The surface this binder covers on 8-oxo-dGTP diphosphatase, from Gammaproteobacteria, combines exposed strands, a neighbouring loop and the start of a helix. The 73-residue minibinder lays a helix across it and pairs its C-terminal strand with the target's backbone. All structures and binding outcomes here are computed predictions, with no experiment behind them.

Target: MIFNEHQQVLLGKRLGKHGYGTRAFPGGHLEYKESPFDCAVRETREETGLILNYVNQGPWTNDVFDDGSHYLTLFMLANHPGGIPRVLEPDKCEKWEWFDWNDLPAPLFRTIITLKSNHTDLIKSLKAKAHIGNYGSMLP

Starting binder: MSLVEEFEALIEELANDPSSTQEDFEAALLSYMAAYVLTGESEEEVEEGYDEMPEIYKEYTGIDVSGARILIQ

In silico complex, binder last:
Amino acid sequence: MIFNEHQQVLLGKRLGKHGYGTRAFPGGHLEYKESPFDCAVRETREETGLILNYVNQGPWTNDVFDDGSHYLTLFMLANHPGGIPRVLEPDKCEKWEWFDWNDLPAPLFRTIITLKSNHTDLIKSLKAKAHIGNYGSMLP
Amino acid sequence: MSLVEEFEALIEELANDPSSTQEDFEAALLSYMAAYVLTGESEEEVEEGYDEMPEIYKEYTGIDVSGARILIQ
Repeated sequence: MIFNEHQQVLLGKRLGKHGYGTRAFPGGHLEYKESPFDCAVRETREETGLILNYVNQGPWTNDVFDDGSHYLTLFMLANHPGGIPRVLEPDKCEKWEWFDWNDLPAPLFRTIITLKSNHTDLIKSLKAKAHIGNYGSMLP
Repeated sequence: MSLVEEFEALIEELANDPSSTQEDFEAALLSYMAAYVLTGESEEEVEEGYDEMPEIYKEYTGIDVSGARILIQ
């Protein structure tokens, strides 16, 4: 979950297996020997070319998709002022756009729908956490 | 103690505490699964842990999270 200098979030139009045509945050699967922080930085660079300097741990969701796939999604929070995202994986994402949280596009990816329903009053807190640049351990 | 054993000890402690919430159980699961991905000695061992932790979770919560994968967004 990446915020710009206008406190808008970055969403991309998915072309992938799950949620085709829905809008989602940049991201991907956690890889072997990768921290959630390193995953957020890597996936954002690979998909958009944006370089994240500060990433904080956000909330999570627990989702079951229609095909039976099950995801524990950890949202990572970052602020990236002045960045222009590129479409570096055009077979997975059609475009990247910035949206106001109070005027999100439809349809949204399942994980964002769940996030909104679980955390309806937390958007101000998420925006504030995205500005606090700490690379601290998120593991026990 | 292994990460799986630490996770089971935590889940049992949460289950015995009447103040525990569903969020407490989910946070434990996510944190330990992510730790196992980071610190596991092999991909095969990590995949085995992805089977064991969901079973422990189901035993104490009644919620089936079998085959769950970690997505970062």

Each round makes swaps in the incumbent, the best binder so far, and is judged against it.

## Round 1: positions 29 and 42

Q: Binder Leu29 rests on target Leu72, and binder Ser42 has a backbone hydrogen bond to target Tyr32. What do Leu29Ile and Ser42Lys do?

A: They make a poorer predicted binder. Neither new residue holds a steady contact, the pose shifts, and binder Val37 leaves target Leu30 and Lys33. Isoleucine branches nearer the backbone and may fit less well, though either swap could be responsible.

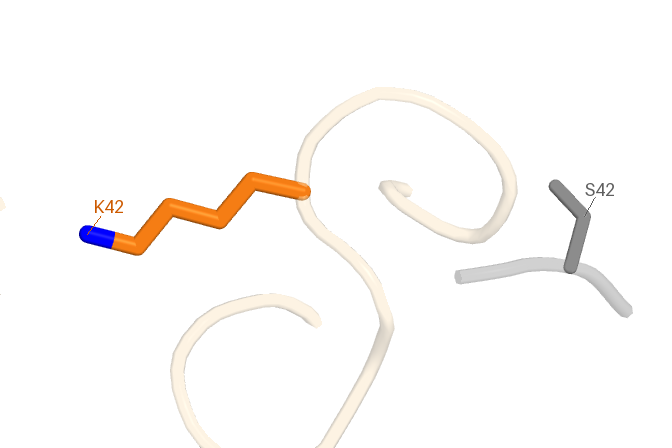
Ser42Lys, with the old binder overlaid on the new pose: old side chain gray, new orange, and no target residue (blue in other close-ups) near enough to draw. These views use one predicted model apiece and draw its polar contacts as dashes; the text goes by what most predictions agree on, which may be fewer bonds.

## Round 2: positions 37 and 40

Q: Binder Val37 touches target Leu30 and pairs backbones with target Lys33, while binder Gly40 hydrogen-bonds to target Tyr32 and Lys33. How do Val37Ala and Gly40Ala fare?

A: The result is a better predicted binder and becomes the incumbent. Ala37 keeps valine's contacts, so a methyl group seems sufficient there. Ala40 only grazes target Tyr32. The contacts do not explain the gain.

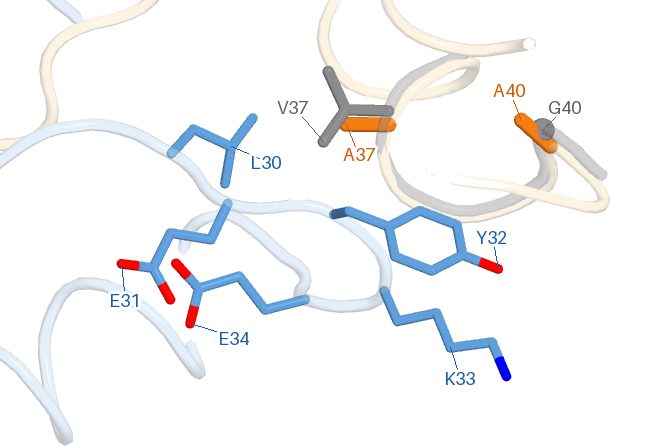
Val37Ala and Gly40Ala beside target Leu30, Tyr32 and Lys33.

## Round 3: positions 68 and 71

Q: Binder Ala68 touches target His70. Binder Leu71 lies against target Gly28, Tyr71 and Thr73 while pairing with the target's strand. What about Ala68Gly with Leu71Glu?

A: Together they give a much poorer predicted binder, with no reliable pose. Glutamate probably pays to bury its charge among uncharged neighbours, and glycine may loosen the approach to the strand.

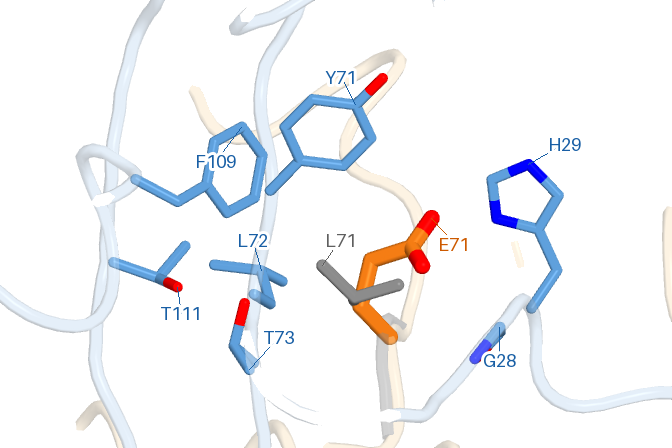
Leu71Glu near target Gly28, Tyr71 and Thr73.

## Round 4: positions 29 and 43

Q: Binder Leu29 meets target Leu72, and binder Glu43 leans on target Tyr32. What follows from Leu29Phe and Glu43Gly?

A: A much poorer predicted binder follows, and it cannot be placed with confidence. The ring may be too bulky, or glycine may weaken the binder's third helix while removing a contact.

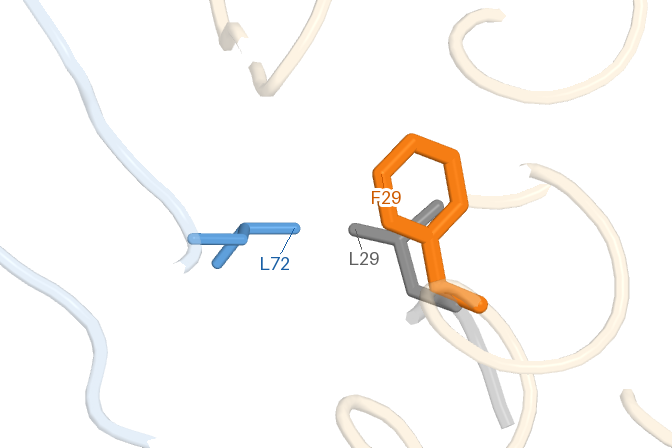
Leu29Phe beside target Leu72.

## Round 5: positions 38 and 65

Q: Binder Leu38 lies along target Glu34 and Ser35, and binder Val65 touches target His70. What happens with Leu38Glu and Val65Asp?

A: Predicted binding is about the same, so the incumbent stays. Both acids keep their predecessors' contacts, suggesting that these sites are exposed enough to tolerate charge. Nearby, binder hydrogen bonds to target Tyr32 give way to contacts with target Lys33.

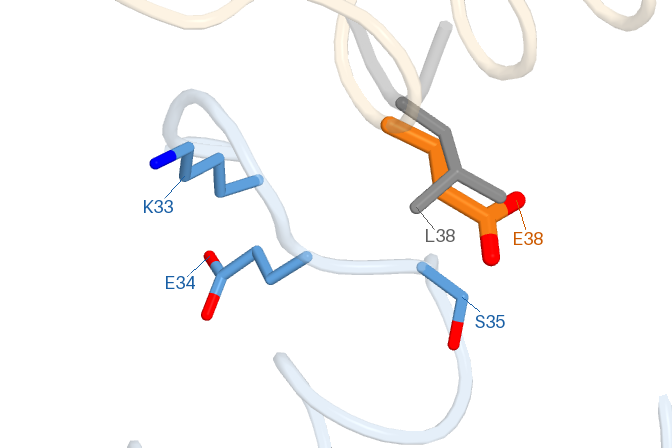
Leu38Glu beside target Lys33, Glu34 and Ser35.

## Round 6: positions 23 and 38

Q: Binder Glu23 just brushes target Trp60, and binder Leu38 still meets target Glu34 and Ser35. What if Glu23Gln accompanies Leu38Glu?

A: This is a better predicted binder, and both swaps carry forward. Gln23 remains peripheral, and Glu38 keeps leucine's contacts despite the like charge of nearby target Asp38. Binder Ser31 gains a hydrogen bond to the backbone of target Met138, binder Tyr32 reaches target Leu139, and binder Ala34 meets target Pro36. A better-seated helix may explain the gain, but neither swap is tested alone.

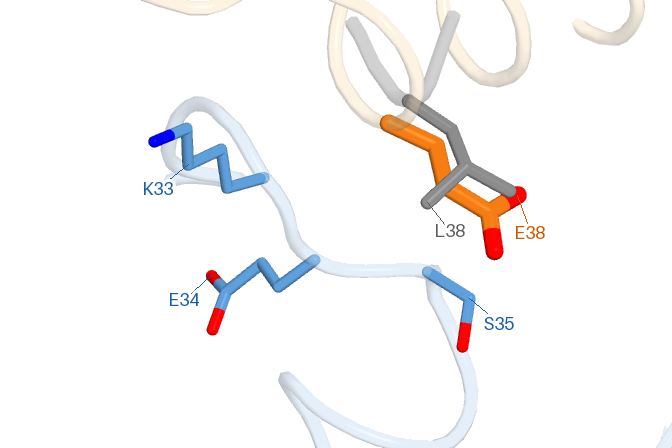
Leu38Glu alongside target Lys33, Glu34 and Ser35.

## Round 7: positions 29 and 30

Q: Binder Leu29 touches target Leu72, while binder Leu30 nestles against target Trp60, Leu74 and Met138. How do Leu29Gln and Leu30Lys compare?

A: They produce a much poorer predicted binder without a dependable pose. Polar groups on this greasy patch would probably shed water and get little in return.

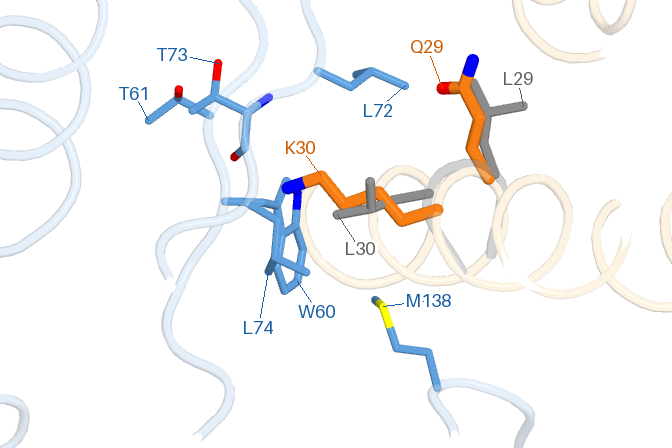
Leu30Lys and Leu29Gln overlaid on the earlier pose, near target Trp60, Leu72 and Leu74.

## Round 8: positions 26 and 73

Q: Binder Glu26 hydrogen-bonds to target Trp60 and Asn62. Binder Gln73 sits among target Phe25, Phe75 and Phe109 and hydrogen-bonds to target Thr111. What do Glu26Arg and Gln73Met bring?

A: The variant is a much poorer predicted binder. Arg26 touches target Trp60 but makes neither hydrogen bond. Met73 keeps the backbone pairing and adds target Ala24, yet loses the bond to Thr111. The missing polar links are a plausible cause.

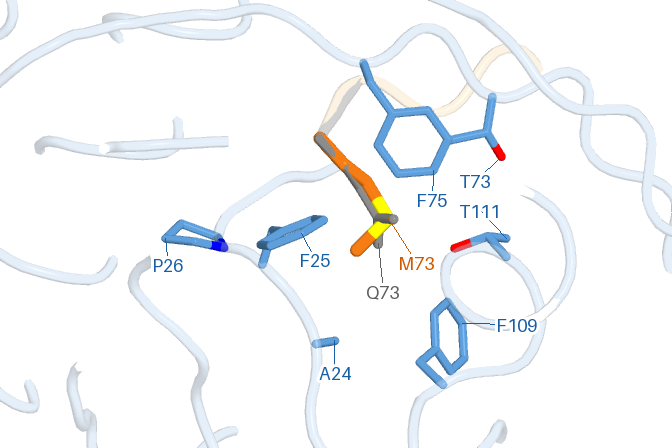
Gln73Met among target Phe25, Phe75, Phe109 and Thr111.

## Round 9: positions 26 and 30

Q: Binder Glu26 bonds to target Trp60 and Asn62, and binder Leu30 contacts target Trp60, Leu74 and Met138. What comes of Glu26Arg with Leu30Met?

A: Out comes a much poorer predicted binder. Arg26 again lacks the hydrogen bonds, while Met30 exchanges target Met138 for Leu72 and Thr73. Arginine features in both this round and the previous one, which casts suspicion on it without clearing its partners.

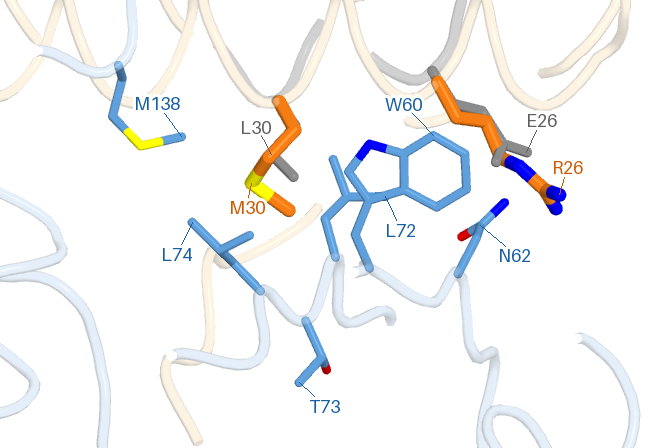
Leu30Met and Glu26Arg near target Trp60, Asn62 and Leu74.

## Round 10: positions 29 and 32

Q: Binder Leu29 covers target Leu72, and binder Tyr32 lies against target Leu139 and Pro140. What is the effect of Leu29Ala and Tyr32Met?

A: The design becomes a much poorer predicted binder, and its pose is uncertain. Alanine has less reach and methionine lacks a flat ring, so the helix may lose support in two places.

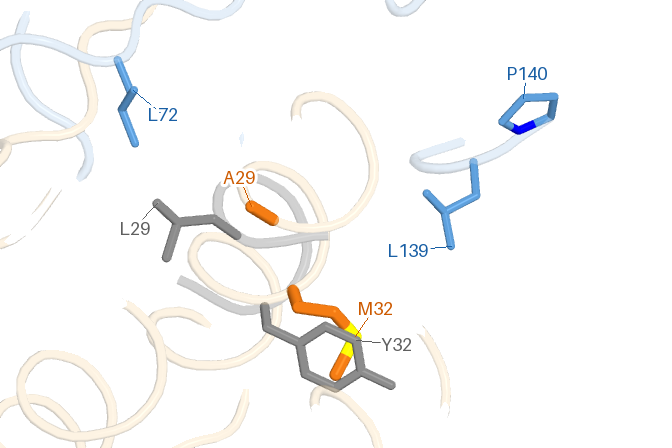
Tyr32Met and Leu29Ala near target Leu72, Leu139 and Pro140.

## Round 11: positions 38 and 73

Q: Binder Glu38 touches target Glu34 and Ser35, close to target Asp38. Binder Gln73 bonds to target Thr111 amid the phenylalanines. How do Glu38Met and Gln73Leu turn out?

A: They yield a poorer predicted binder. Met38 keeps the packing without the like charge. Leu73 adds target Gly27 but cannot bond to Thr111, and the helix loses contact with target Met138 and Leu139. Those losses seem to outweigh any relief from repulsion.

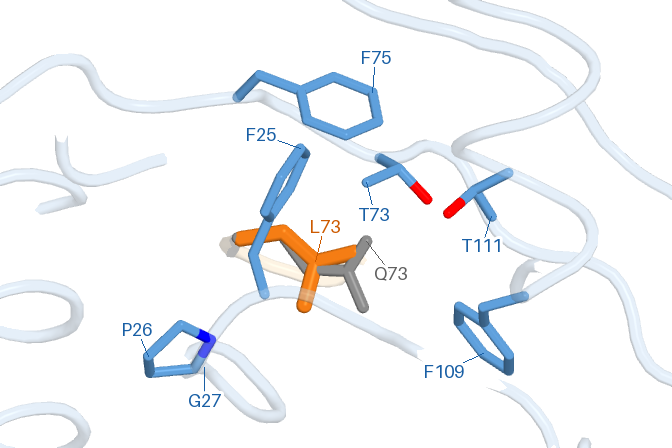
Gln73Leu among target Phe25, Gly27, Phe109 and Thr111.

## Round 12: positions 68 and 70

Q: Binder Ala68 touches target His70, while binder Ile70 meets target Leu30 through both side chain and backbone. What do Ala68Leu and Ile70Val change?

A: The pair makes a better predicted binder, now the incumbent. Leu68 spans target His70 and Leu72, and Val70 preserves isoleucine's contacts. Binder Leu30 trades target Met138 for Leu72, and binder Ala40 pairs backbones with target Lys33. Fuller hydrophobic cover of target Leu72 may be the reason, though the swaps cannot be credited separately.

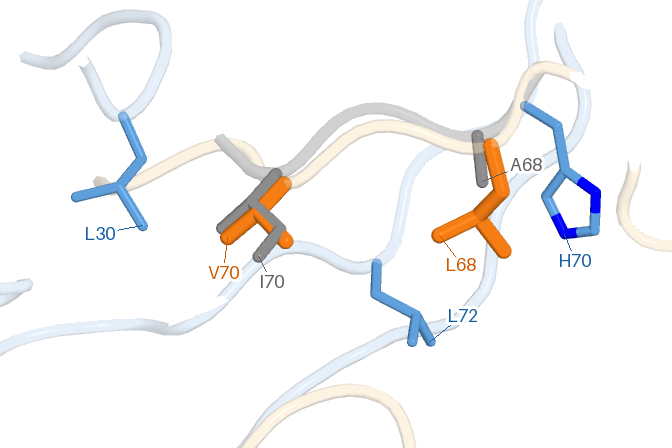
Ile70Val and Ala68Leu against target Leu30, His70 and Leu72.

## Round 13: positions 41 and 72

Q: Binder Glu41 touches target Lys33, and binder Ile72 fills a pocket of target Leu30, Pro36, Cys39, Ala40 and Leu74. What about Glu41Asp and Ile72Arg?

A: This is a much poorer predicted binder, and no convincing pose emerges. Shortening the acid is a modest change, so a long, charged arginine in a nonpolar pocket is the likelier cause.

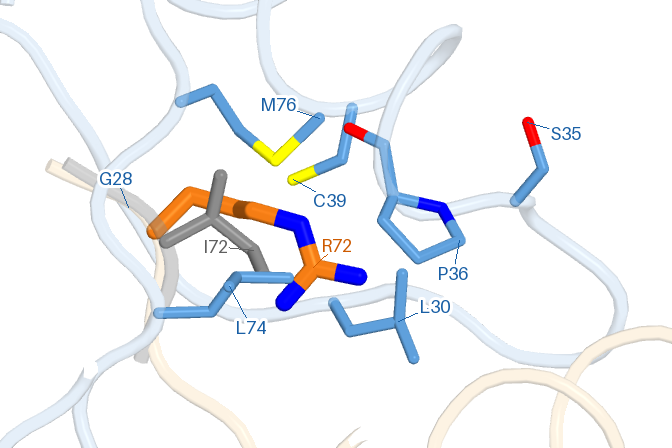
Ile72Arg near target Leu30, Pro36, Cys39 and Leu74.

## Round 14: positions 42 and 72

Q: Binder Ser42 hardly reaches target Tyr32, and binder Ile72 occupies that same pocket. Where do Ser42Tyr and Ile72Thr lead?

A: They lead to a much poorer predicted binder. Tyr42 makes a backbone hydrogen bond to target Tyr32. Thr72 keeps its backbone bond and picks up target Met76, but loses target Leu30, Ala40 and Leu74. Threonine is branched like isoleucine, yet probably too small and polar here.

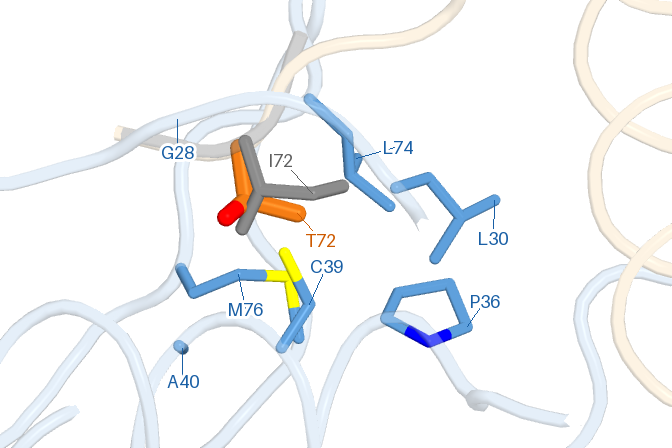
Ile72Thr near target Leu30, Pro36, Cys39 and Met76.

## Round 15: positions 30 and 38

Q: Binder Leu30 bridges target Trp60, Leu72 and Leu74, and binder Glu38 meets target Glu34 and Ser35. How do Leu30Ile and Glu38Leu perform?

A: A much poorer predicted binder results. Leu38 keeps the packing, but Ile30 loses target Trp60, and binder Ala40 loses its bond to target Lys33. Leucine at 38 served in earlier incumbents, so the altered shape at 30 is the stronger suspect.

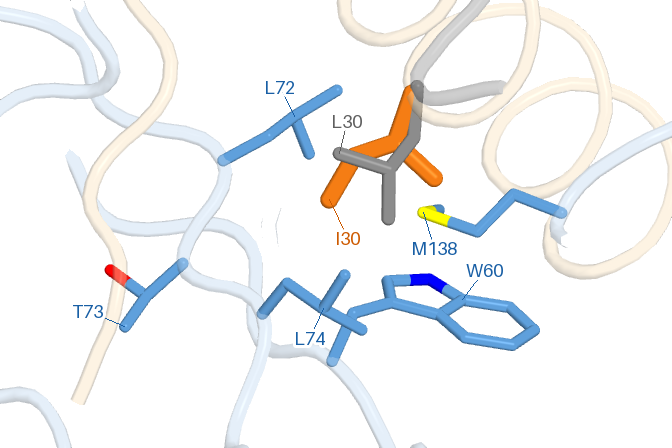
Leu30Ile near target Trp60, Leu72 and Leu74.

## Round 16: positions 40 and 73

Q: Binder Ala40 pairs backbones with target Lys33. Binder Gln73 bonds to target Thr111 and to the backbone of target Met1, Leu74 and Met76. What happens with Ala40Tyr and Gln73Phe?

A: The outcome is a poorer predicted binder. Tyr40 only skims target Tyr32 and Lys33. Phe73 adds target Ala24 and Gly27 but drops the bonds to Thr111 and Met1. Extra packing apparently does not replace the lost hydrogen bonds.

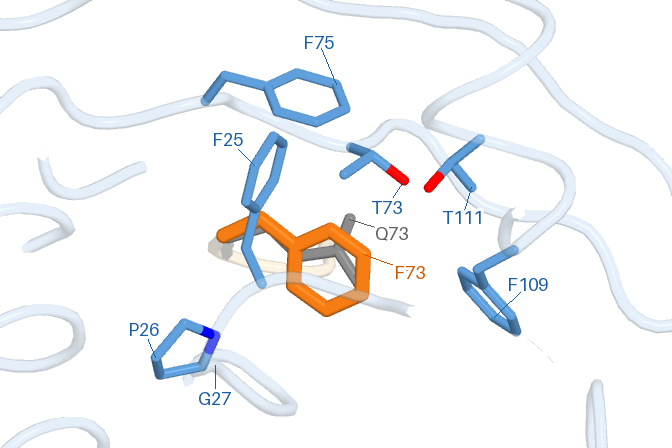
Gln73Phe among target Phe25, Phe75, Phe109 and Thr111.

## Round 17: positions 3 and 65

Q: Binder Leu3 grazes target Leu139, and binder Val65 rests on target His70. What do Leu3Met and Val65Tyr do?

A: They give a poorer predicted binder. Met3 has no lasting contact, while Tyr65 keeps target His70 and gains a hydrogen bond to target Asn62. The contacts offer no clear explanation.

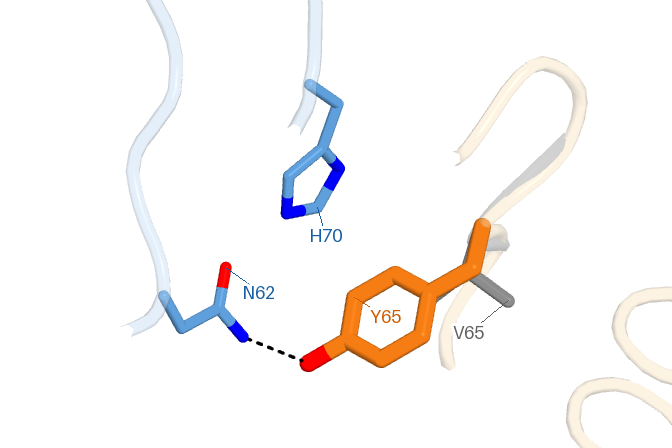
Val65Tyr beside target Asn62 and His70.

## Round 18: positions 30 and 40

Q: Binder Leu30 sits against target Trp60, Leu72 and Leu74, and binder Ala40 bonds to the backbone of target Lys33. How do Leu30Tyr and Ala40Trp fare?

A: The variant is a much poorer predicted binder, lacking a trustworthy pose. Either large ring could crowd its site and keep the binder from settling.

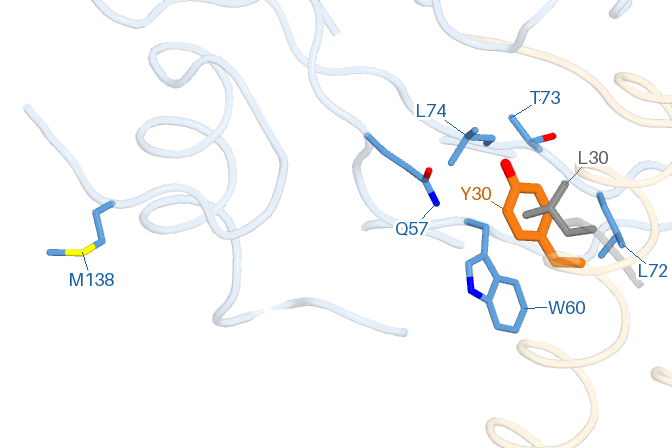
Leu30Tyr near target Trp60, Leu72 and Leu74.

## What this target wants

The best design is the incumbent from round 12, a much better predicted binder than the start, with a confidently modelled interface. It carries Glu23Gln, Val37Ala, Leu38Glu, Gly40Ala, Ala68Leu and Ile70Val.

Final binder: MSLVEEFEALIEELANDPSSTQQDFEAALLSYMAAYAETAESEEEVEEGYDEMPEIYKEYTGIDVSGLRVLIQ

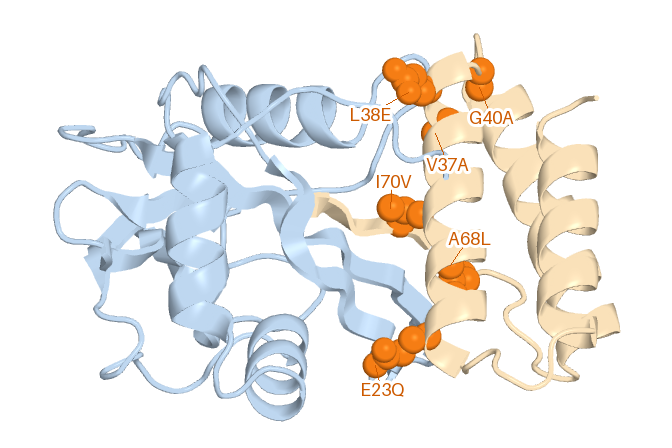
The final complex, with the target pale blue, the binder pale orange and side chains that differ from the start as orange spheres.

Because swaps come in pairs, single-position lessons are inferences. The predictions favor a binder strand paired with the target's backbone, with Leu71 against target Tyr71 and Thr73, and Ile72 filling the pocket by target Pro36 and Leu74. At the strand's end they favor glutamine, which both packs among the target's phenylalanines and bonds to target Thr111.

On the binder's helix, they favor leucines at 29 and 30 over the patch of target Trp60, Leu72 and Leu74, with binder Leu68 adding cover. Binder Glu26 supplies a hydrogen bond to target Asn62, and binder Tyr32 a ring against target Leu139. Alanine suffices at binder positions 37 and 40, as does valine at 70, while 38 tolerates an acid.

The predictions argue against charge at binder positions 30, 71 and 72, arginine at 26, large rings at 40 and purely hydrophobic residues at 73. At 29 and 30, even leucine's close relatives appear only in poorer predicted binders, so shape seems to matter as well as greasiness.